Mutating a minibinder against a Bacteroidota response regulatory domain-containing protein

The target was a response regulatory domain-containing protein from Bacteroidota, or possibly one domain of it: MDIAKPLDMISAENPDAESPKEKEPVKILLAEDDTEDQELFIDALDEAQIASEVTTVENGQELLDTLRDESQSDPDIIFIDVNMPVKGGKKALEEIKKDDYLRGIPTVMLSTWDHPADIEDTFAKGADLYVQKPNSFNAFVLLLKKVFLLHWAKALLGPVRNLFFVSEKNVGKG

The starting design was a 71-residue minibinder: MSLYFKRALSALEGLFNYLEENGFDPEDVFTDDPEVKKIGRSLVKTFYKKNKKNLSEDGKEVLNMLYDYLQ

The predicted pose of the binder on its target:
């Protein structure tokens, strides 16, 4: 099979054997009301080899309560299901981004839909990425790899509209 | 910021500096243009080969993700 190989195919992997060091995980706060989707997200992160610590909440109010709890450290990144009942994802996004402290936390919207009005609305409200949920686990693993790559790249490049909408077929489509 | 994010950002910053030094706009790595992707893919590969001994394992993972994205 002659598809392009990962960069690590170029040389033998040399383990970091001098002194094993604990990787500090990415702290993720996931707002998702469907527990099966919560588990799928966590499993996909593990398969993608993204060292992470995931905290889950089931609605927008619980998300905001968690973010406002001074006894807990801030997440590195927030993922919000757009279609949660009870204080839905868009309303939670709006409250996060109008708060002077919380607005600095990277926030990714998740949705099964790719409706342009929703994409534009969440961009205008200050979301960092809008991700269309894929139909398969393997597609979700690849999609999460793309999401974190884009997240890291946007920290260096600043917000760019063509780097907002993400799906299994495309990256950065505005 | 977690150490993982710091290492990921460090690797990407080094790559983006390399891209600029070679006349390639870092934002173009996210283009849909296949010819631009091919050039970006080649530059990422060259940067990785030159720098892999100095990259953390987290940095290597991030550059591999970018290379795969540019397929």
């Amino acid at each position: 099979m002659d598809i392009a190989k990962p960069l690590d195919m170029i040389s033998a992997e040399n383990p970091d054997a001098e002194s094993p060091k604990e990787k500090e995980p990415v702290k993720i706060l996931l707002a998702e009301d469907d527990t099966e989707d919560q588990e799928l997200f966590i499993d996909a992160l593990d398969e993608a080899q993204i060292a992470s610590e995931v905290t889950t909440v089931e609605n927008g109010q619980e998300l905001l309560d968690t973010l406002r709890d001074e006894s807990q450290s801030d997440p590195d990144i927030i993922f919000i299901d757009v279609n949660m009942p009870v204080k839905g994802g868009k309303k939670a996004l709006e409250e996060i981004k109008k708060d002077d402290y919380l607005r600095g936390i990277p926030t990714v919207m998740l949705s099964t839909w790719d409706h342009p009005a929703d994409i534009e609305d969440t961009f205008a409200k200050g979301a960092d990425l809008y991700v269309q949920k894929p139909n398969s686990f393997n597609a979700f693993v690849l999609l999460l790899k793309k999401v974190f790559l884009l997240h890291w790249a946007k920290a260096l490049l600043g917000p760019v509209r063509n780097l907002f909408f993400v799906s299994e077929k495309n990256v950065g489509k505005g | 910021m977690s150490l993982y994010f710091k290492r990921a950002l460090s690797a990407l910053e080094g790559l983006f500096n390399y891209l600029e030094e070679n006349g390639f706009d870092p934002e173009d790595v996210f283009t849909d243009d296949p010819e631009v992707k091919k050039i970006g893919r080649s530059l990422v590969k060259t940067f990785y080969k030159k720098n892999k001994k100095n990259l953390s394992e987290d940095g290597k993972e991030v550059l591999n993700m970018l290379y795969d994205y540019l397929q």

The site centred on a largely hydrophobic target helix carrying Leu149, Trp152, Ala153, Leu156 and Leu157. The binder's first helix lay along it and reached target Glu24, Val26 and Asp76, with further contacts from the following loop and the other two helices. Every structure and outcome here reflects a computed view of the interface, and none was measured in a laboratory.

Trial 1 changed binder phenylalanine 5 to leucine, leucine 9 to isoleucine, glutamate 61 to methionine and tyrosine 67 to valine. On the target, Phe5 had touched Val26, Asp76, Phe148, His151 and Trp152; Leu9, Trp152 and Leu156; Glu61, Lys23; and Tyr67, Pro6 and Leu7. Computed binding was essentially unchanged, so the start remained the working design. In a shifted pose, Leu5 kept only target Trp152 and Val67 had no steady partner, while Ile9 added target Ala155 and Met61 met target Gln49. Gains and losses may have cancelled.

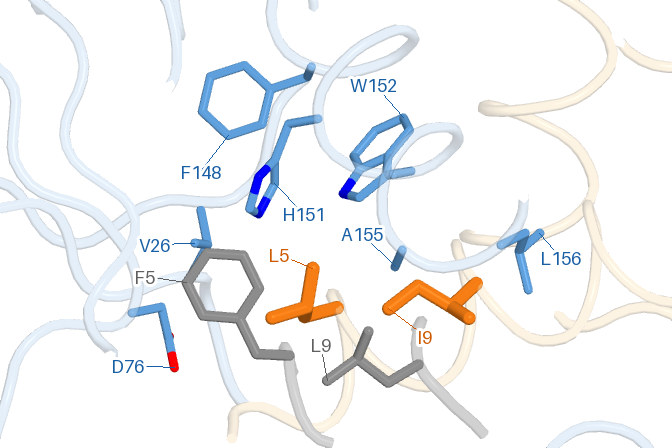
Phenylalanine 5 to leucine and leucine 9 to isoleucine are shown near target His151, Trp152 and Leu156, with old side chains gray, new ones orange and target residues blue. Here and below, any dashes link polar atoms that lie close in one sampled model; a bond that most other predictions lack is treated as absent in the text.

Trial 2 took phenylalanine 16 to tyrosine and phenylalanine 30 to methionine. The first ring had rested on target Ala153, Leu156 and Leu157, the second on target Leu150, Ala153, Leu157 and Leu163. The pair was predicted to destabilize the complex. No reliable pose emerged, so disruption of this hydrophobic patch is only a guess.

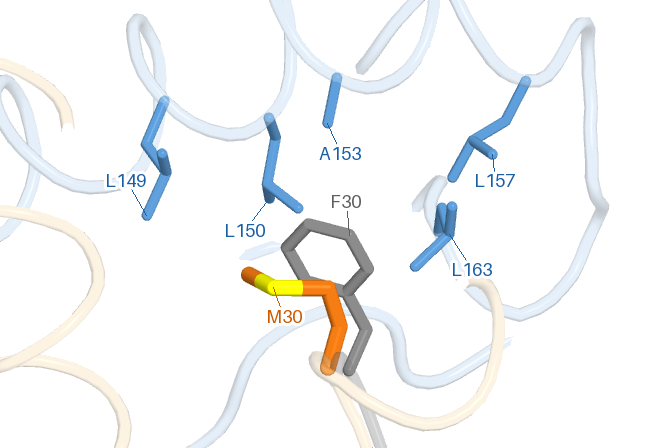
Phenylalanine 30 to methionine is laid onto the earlier pose beside target Leu150, Ala153, Leu157 and Leu163.

Trial 3 combined aspartate 32 to glutamate with glutamate 61 to isoleucine. Asp32 had grazed target Val171, and Glu61 had formed a salt bridge with target Lys23. Computed binding went up, and this became the working design. Ile61 lay against target Gln49, and Glu32 made no lasting contact. The binder shifted, its Tyr4 gaining target Ile50 and Ala51 and a backbone hydrogen bond with target Glu24, while its Phe5 left target Asp76 and Phe148. The new seating may have outweighed the lost salt bridge, though neither mutation was tested alone.

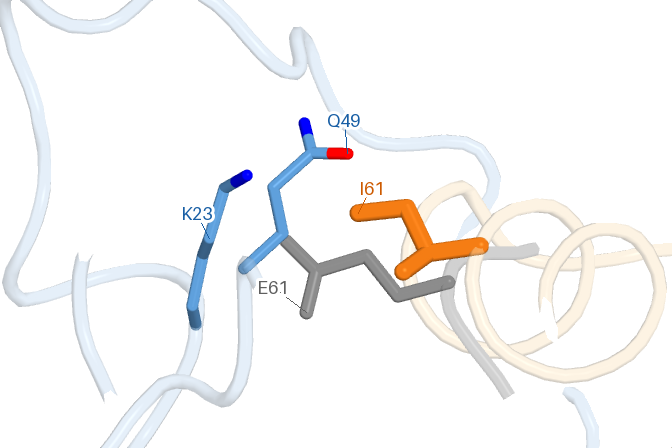
Glutamate 61 to isoleucine is shown with target Lys23 and Gln49.

In trial 4 the mutations were serine 2 to glutamate and phenylalanine 16 to leucine. Ser2, just before the first helix, had hydrogen-bonded to target Asp76, while Phe16 covered target Ala153, Leu156 and Leu157. Computed binding fell sharply, and the binder could not be placed with confidence. Charge repulsion near the aspartate, poorer coverage by the smaller leucine, or both could have been responsible.

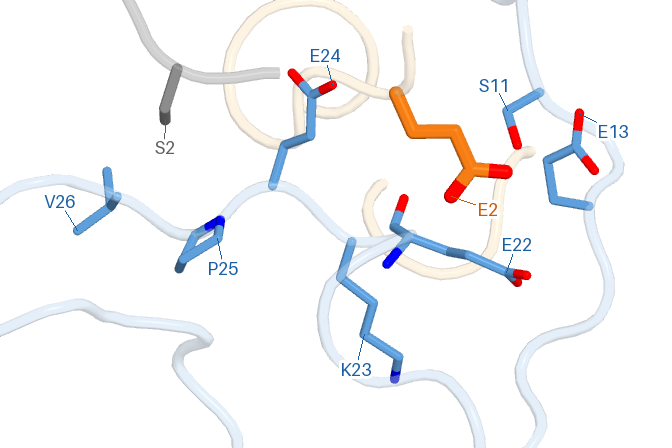
Serine 2 to glutamate is overlaid on the earlier pose near target Glu22, Lys23, Glu24 and Pro25.

Trial 5 changed arginine 7 to asparagine in the first helix, where the arginine had only brushed target Glu22. This was predicted to destabilize the complex. Asn7 grazed target Glu24 in a shifted pose. Binder Glu32 gained a salt bridge with target Lys173, but binder Tyr4 lost target Val26, Ile50 and the backbone bond to Glu24. Arginine may have helped through its charge near an acidic loop or its greater preference for helices.

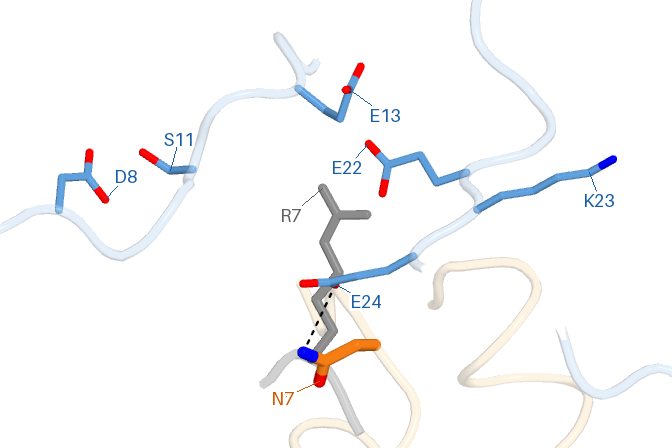
Arginine 7 to asparagine is shown near target Glu22, Lys23 and Glu24.

Trial 6 tested phenylalanine 16 to tyrosine alone, at the first helix's contact with target Ala153, Leu156 and Leu157. Computed binding went down steeply, leaving no trustworthy pose. Tyrosine adds only a hydroxyl, so this nonpolar patch probably lacked either room or a hydrogen-bond partner for it.

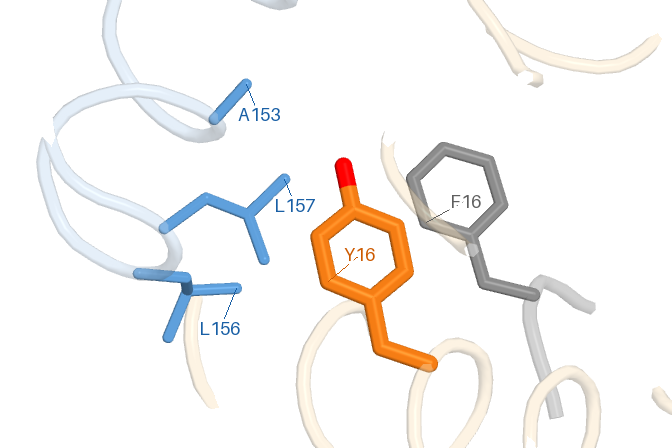
Phenylalanine 16 to tyrosine is shown against target Ala153, Leu156 and Leu157.

Trial 7 changed phenylalanine 30 to isoleucine in the loop, where the ring had spanned target Leu149, Leu150, Ala153 and Leu163. The mutation was predicted to destabilize the complex. The pose moved, and Ile30 reached only target Leu150. Hydrophobicity alone was apparently insufficient without the ring's reach and breadth.

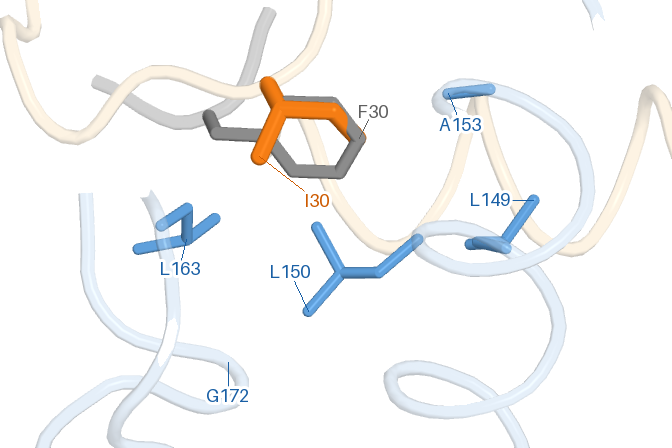
Phenylalanine 30 to isoleucine is shown among target Leu149, Leu150, Ala153 and Leu163.

Trial 8 took methionine 1 to glutamine, at a terminus that had lightly touched target Asp76. Computed binding held about level, and the working design stayed. Gln1 skimmed target Glu24 and Asp76, and a shift let binder Asp58 pair with target Lys23. This terminal side chain probably contributed little either way.

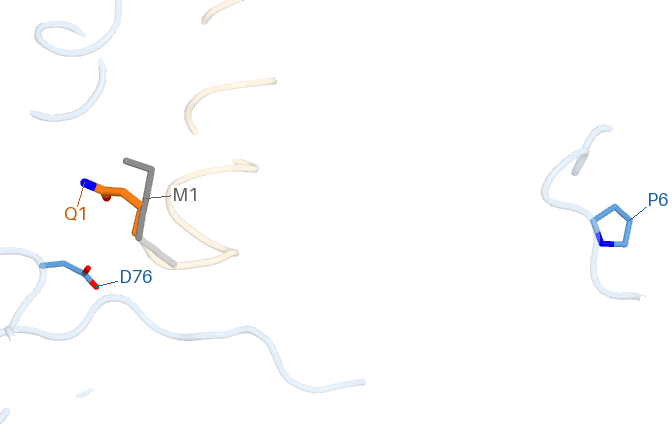
Methionine 1 to glutamine is shown with target Pro6 and Asp76.

Trial 9 brought together arginine 7 to tyrosine, alanine 8 to serine, proline 26 to glutamine and phenylalanine 30 to valine. On the target, Arg7 had grazed Glu22, Ala8 had touched Trp152, Pro26 had met Leu157, and Phe30 had covered the patch around Leu150. The set was predicted to destabilize the complex greatly, and gave no dependable pose. Shrinking residue 30 again was a plausible cause, but so was adding polar groups at two nonpolar contacts.

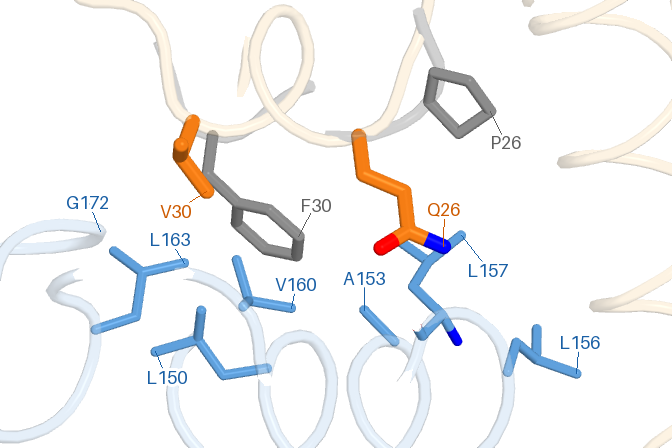
Phenylalanine 30 to valine and proline 26 to glutamine are laid onto the earlier pose near target Leu150, Leu157 and Leu163.

Trial 10 changed phenylalanine 5 to glutamate in the first helix, where the ring had leaned on target His151 and Trp152. Computed binding rose greatly, making this the working design. Glu5 hydrogen-bonded to both residues and lay against target Val26 and Asp76, while binder Leu3 gained target Glu22. Histidine and tryptophan both offer ring NH groups to a carboxylate, and these bonds apparently outweighed the like charge of the nearby aspartate.

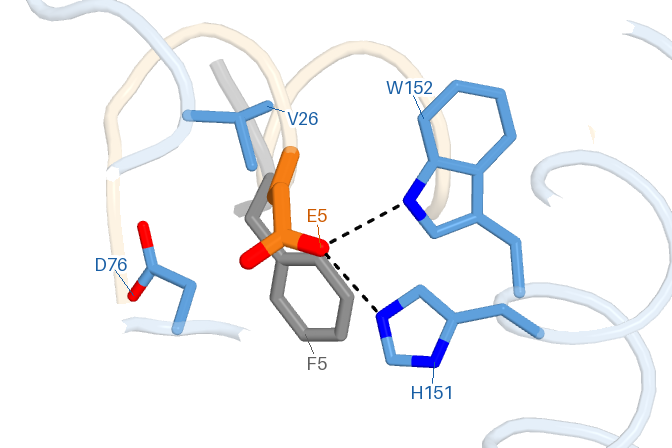
Phenylalanine 5 to glutamate is shown with target Val26, Asp76, His151 and Trp152.

Trial 11 mutated leucine 12 to asparagine, two turns along the helix, where the leucine had rested on target Trp152. Computed binding dropped a long way, and the binder's placement became uncertain. A short polar amide was probably poor cover for the tryptophan's hydrophobic surface, and may also have weakened the helix.

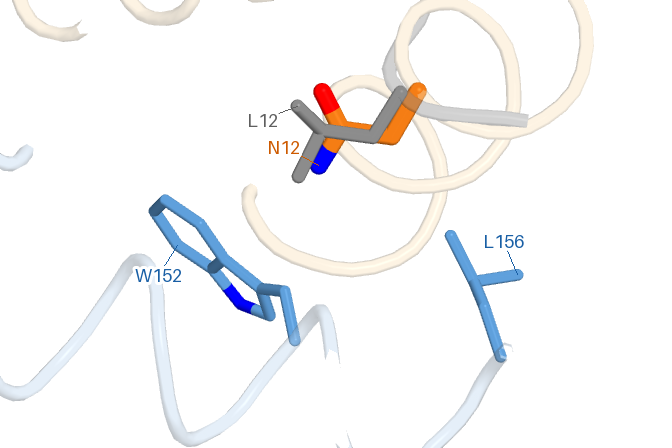
Leucine 12 to asparagine is overlaid on the earlier pose beside target Trp152 and Leu156.

Trial 12 changed tyrosine 4 to glutamate. The tyrosine had contacted target Val26, Ile50, Ala51 and Trp152, with hydrogen bonds to the target backbone at Glu24 and Gln49. This was predicted to destabilize the complex strongly. Glu4 kept the backbone bond to target Glu24 but otherwise touched only target Pro25 and Ala51. Unlike its neighbour, this position seemed to need a ring against nonpolar side chains.

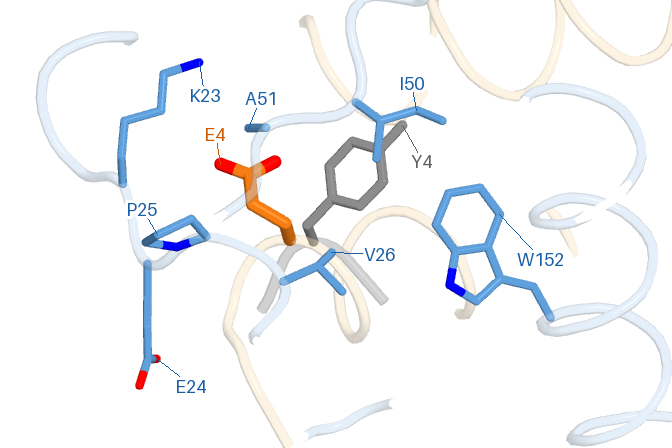
Tyrosine 4 to glutamate is shown among target Pro25, Val26, Ile50, Ala51 and Trp152.

Trial 13 combined glutamate 5 to methionine, leucine 12 to proline, phenylalanine 16 to isoleucine and glutamate 32 to histidine. On the target, Glu5 had bonded to His151 and Trp152, Leu12 had touched Trp152, Phe16 had covered Ala153, Leu156 and Leu157, and Glu32 had brushed Asn170. Computed binding fell heavily, with no reliable structure to inspect. Methionine cannot replace the carboxylate's bonds, proline disrupts helices and isoleucine lacks the ring, but their effects could not be separated.

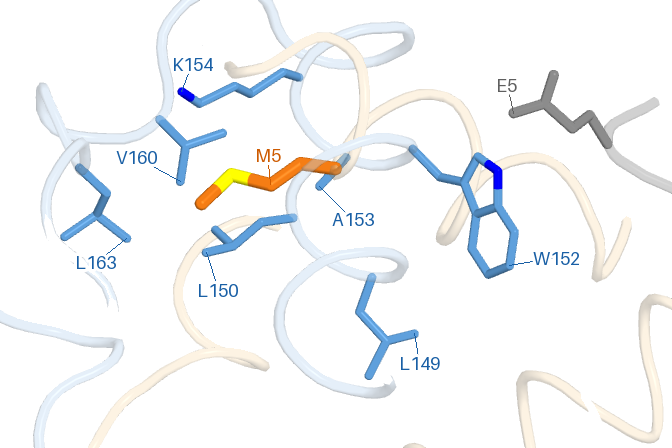
Glutamate 5 to methionine is laid onto the earlier pose, with target Leu149, Trp152 and Ala153 among the residues drawn.

Trial 14 paired tyrosine 4 to phenylalanine with alanine 8 to methionine. Both old residues had touched target Trp152, and Tyr4 also target Val26, Gln49, Ile50 and Ala51. Computed binding went down. Phe4 kept most contacts but lost target Val26 and the bond to target Gln49, while Met8 still met the tryptophan. The bulkier methionine may have crowded the helix against the target, though this pair could not distinguish that from loss of the hydroxyl.

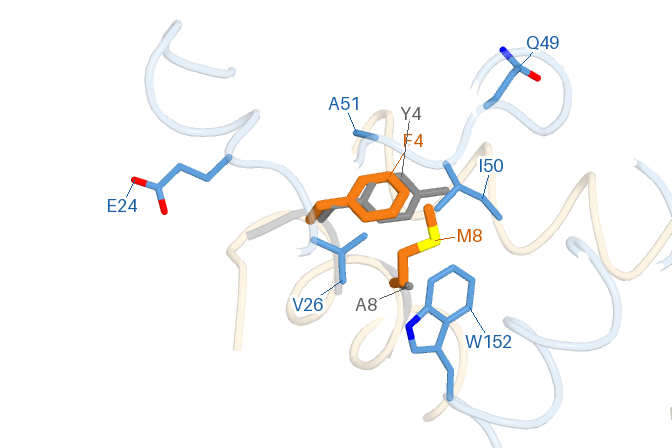
Tyrosine 4 to phenylalanine and alanine 8 to methionine are shown near target Val26, Gln49, Ile50 and Trp152.

Trial 15 changed serine 2 to alanine, leucine 3 to threonine, tyrosine 4 to tryptophan and glutamate 32 to proline. On the target, Ser2 and Leu3 had contacted the loop around Glu24, Tyr4 had sat among Val26, Ile50, Ala51 and Trp152, and Glu32 had grazed Asn170. Together they were predicted to destabilize the complex severely. The pose shifted, and although Thr3 hydrogen-bonded to target Glu24, Trp4 lost target Ala51 and both of the tyrosine's hydrogen bonds. Ala2 made only glancing contacts and Pro32 no steady ones. An oversized ring at position 4 was one possible cause.

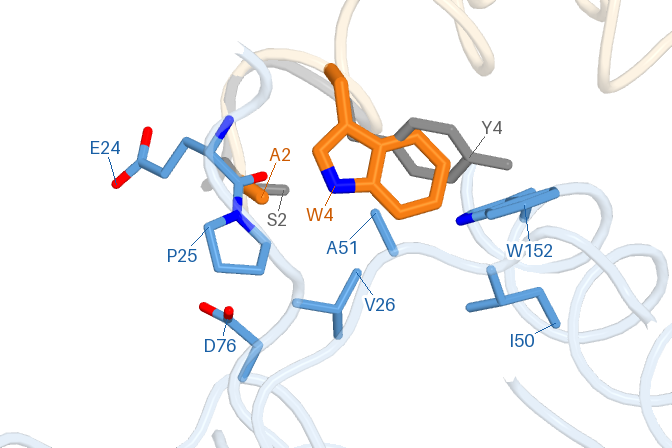
Tyrosine 4 to tryptophan and serine 2 to alanine are shown near target Glu24, Val26, Ile50 and Trp152, with the old binder laid onto the new pose.

Trial 16 took phenylalanine 30 to leucine and, in the third helix, methionine 65 to isoleucine. Phe30 had covered target Leu149, Leu150, Ala153 and Leu163, and Met65 had reached target Ile50, Lys145 and Leu149. Computed binding declined. Leu30 lost target Ala153 and Leu163, and Ile65 lost target Ile50. Shorter reach probably cost more than was recovered by new contacts, including a salt bridge from binder Glu32 to target Lys146.

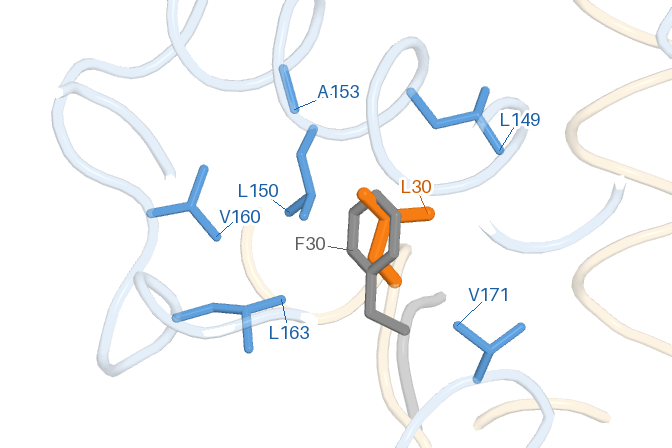
Phenylalanine 30 to leucine is shown with target Leu149, Leu150, Ala153 and Leu163.

Trial 17 changed tyrosine 4 to phenylalanine, lysine 37 to arginine, tyrosine 67 to methionine and tyrosine 69 to valine. Tyr4 had occupied its site beside target Ile50 and Trp152, Lys37 and Tyr67 had lacked steady partners, and Tyr69 in the third helix had touched target Lys146 and Val171. The combination was predicted to stabilize the complex and became the working design. Phe4 retained all the ring's packing, including target Val26, suggesting that the bond to target Gln49 was dispensable. Val69 settled against target Lys145, Lys146 and Leu149 and made a backbone hydrogen bond with target Gly172. Arg37 merely brushed target Asn170, and Met67 had no steady contact. The contacts pointed toward position 69, but no trial isolated it.

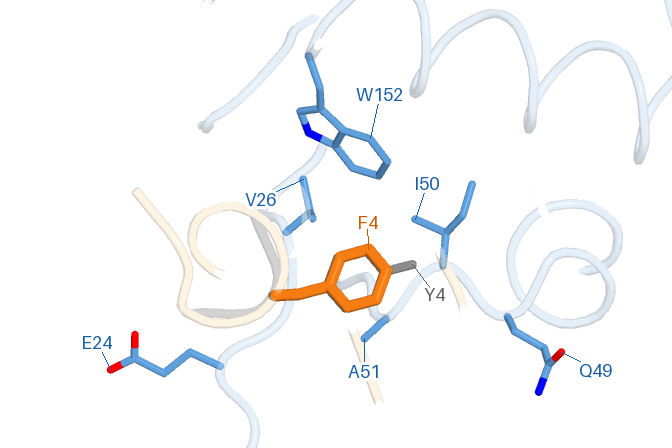
Tyrosine 4 to phenylalanine is shown among target Glu24, Val26, Gln49, Ile50, Ala51 and Trp152.

The best design carried the mutations of trials 3, 10 and 17, and its computed binding was far above the start's, with a confidently predicted interface: MSLFEKRALSALEGLFNYLEENGFDPEDVFTEDPEVRKIGRSLVKTFYKKNKKNLSEDGKIVLNMLMDVLQ

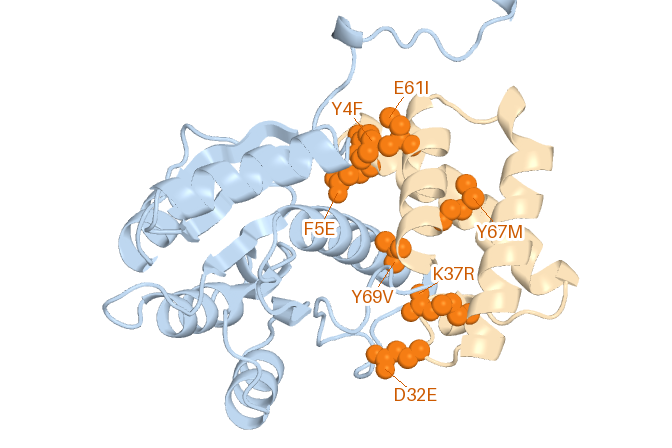
The whole final complex is shown with the target pale blue, the binder pale orange and side chains that differ from the start as orange spheres.

The predictions favored a binder that surrounded target Trp152 and covered the neighbouring hydrophobic surface. On the binder, that meant phenylalanine or tyrosine at position 4, with its backbone bonded to target Glu24, a small alanine at 8, aliphatic residues at 9 and 12, and phenylalanines at 16 and 30. The clearest single gain was glutamate at 5, accepting hydrogen bonds from target His151 and Trp152. Nonpolar Ile61, Met65 and Val69 completed the favored binder surface, although those positions were varied only alongside others. The predictions argued against polar replacements at 12, charge at 4, a hydroxyl at 16, smaller side chains at 30 and asparagine in place of Arg7, and less certainly against extra bulk at 4 or 8.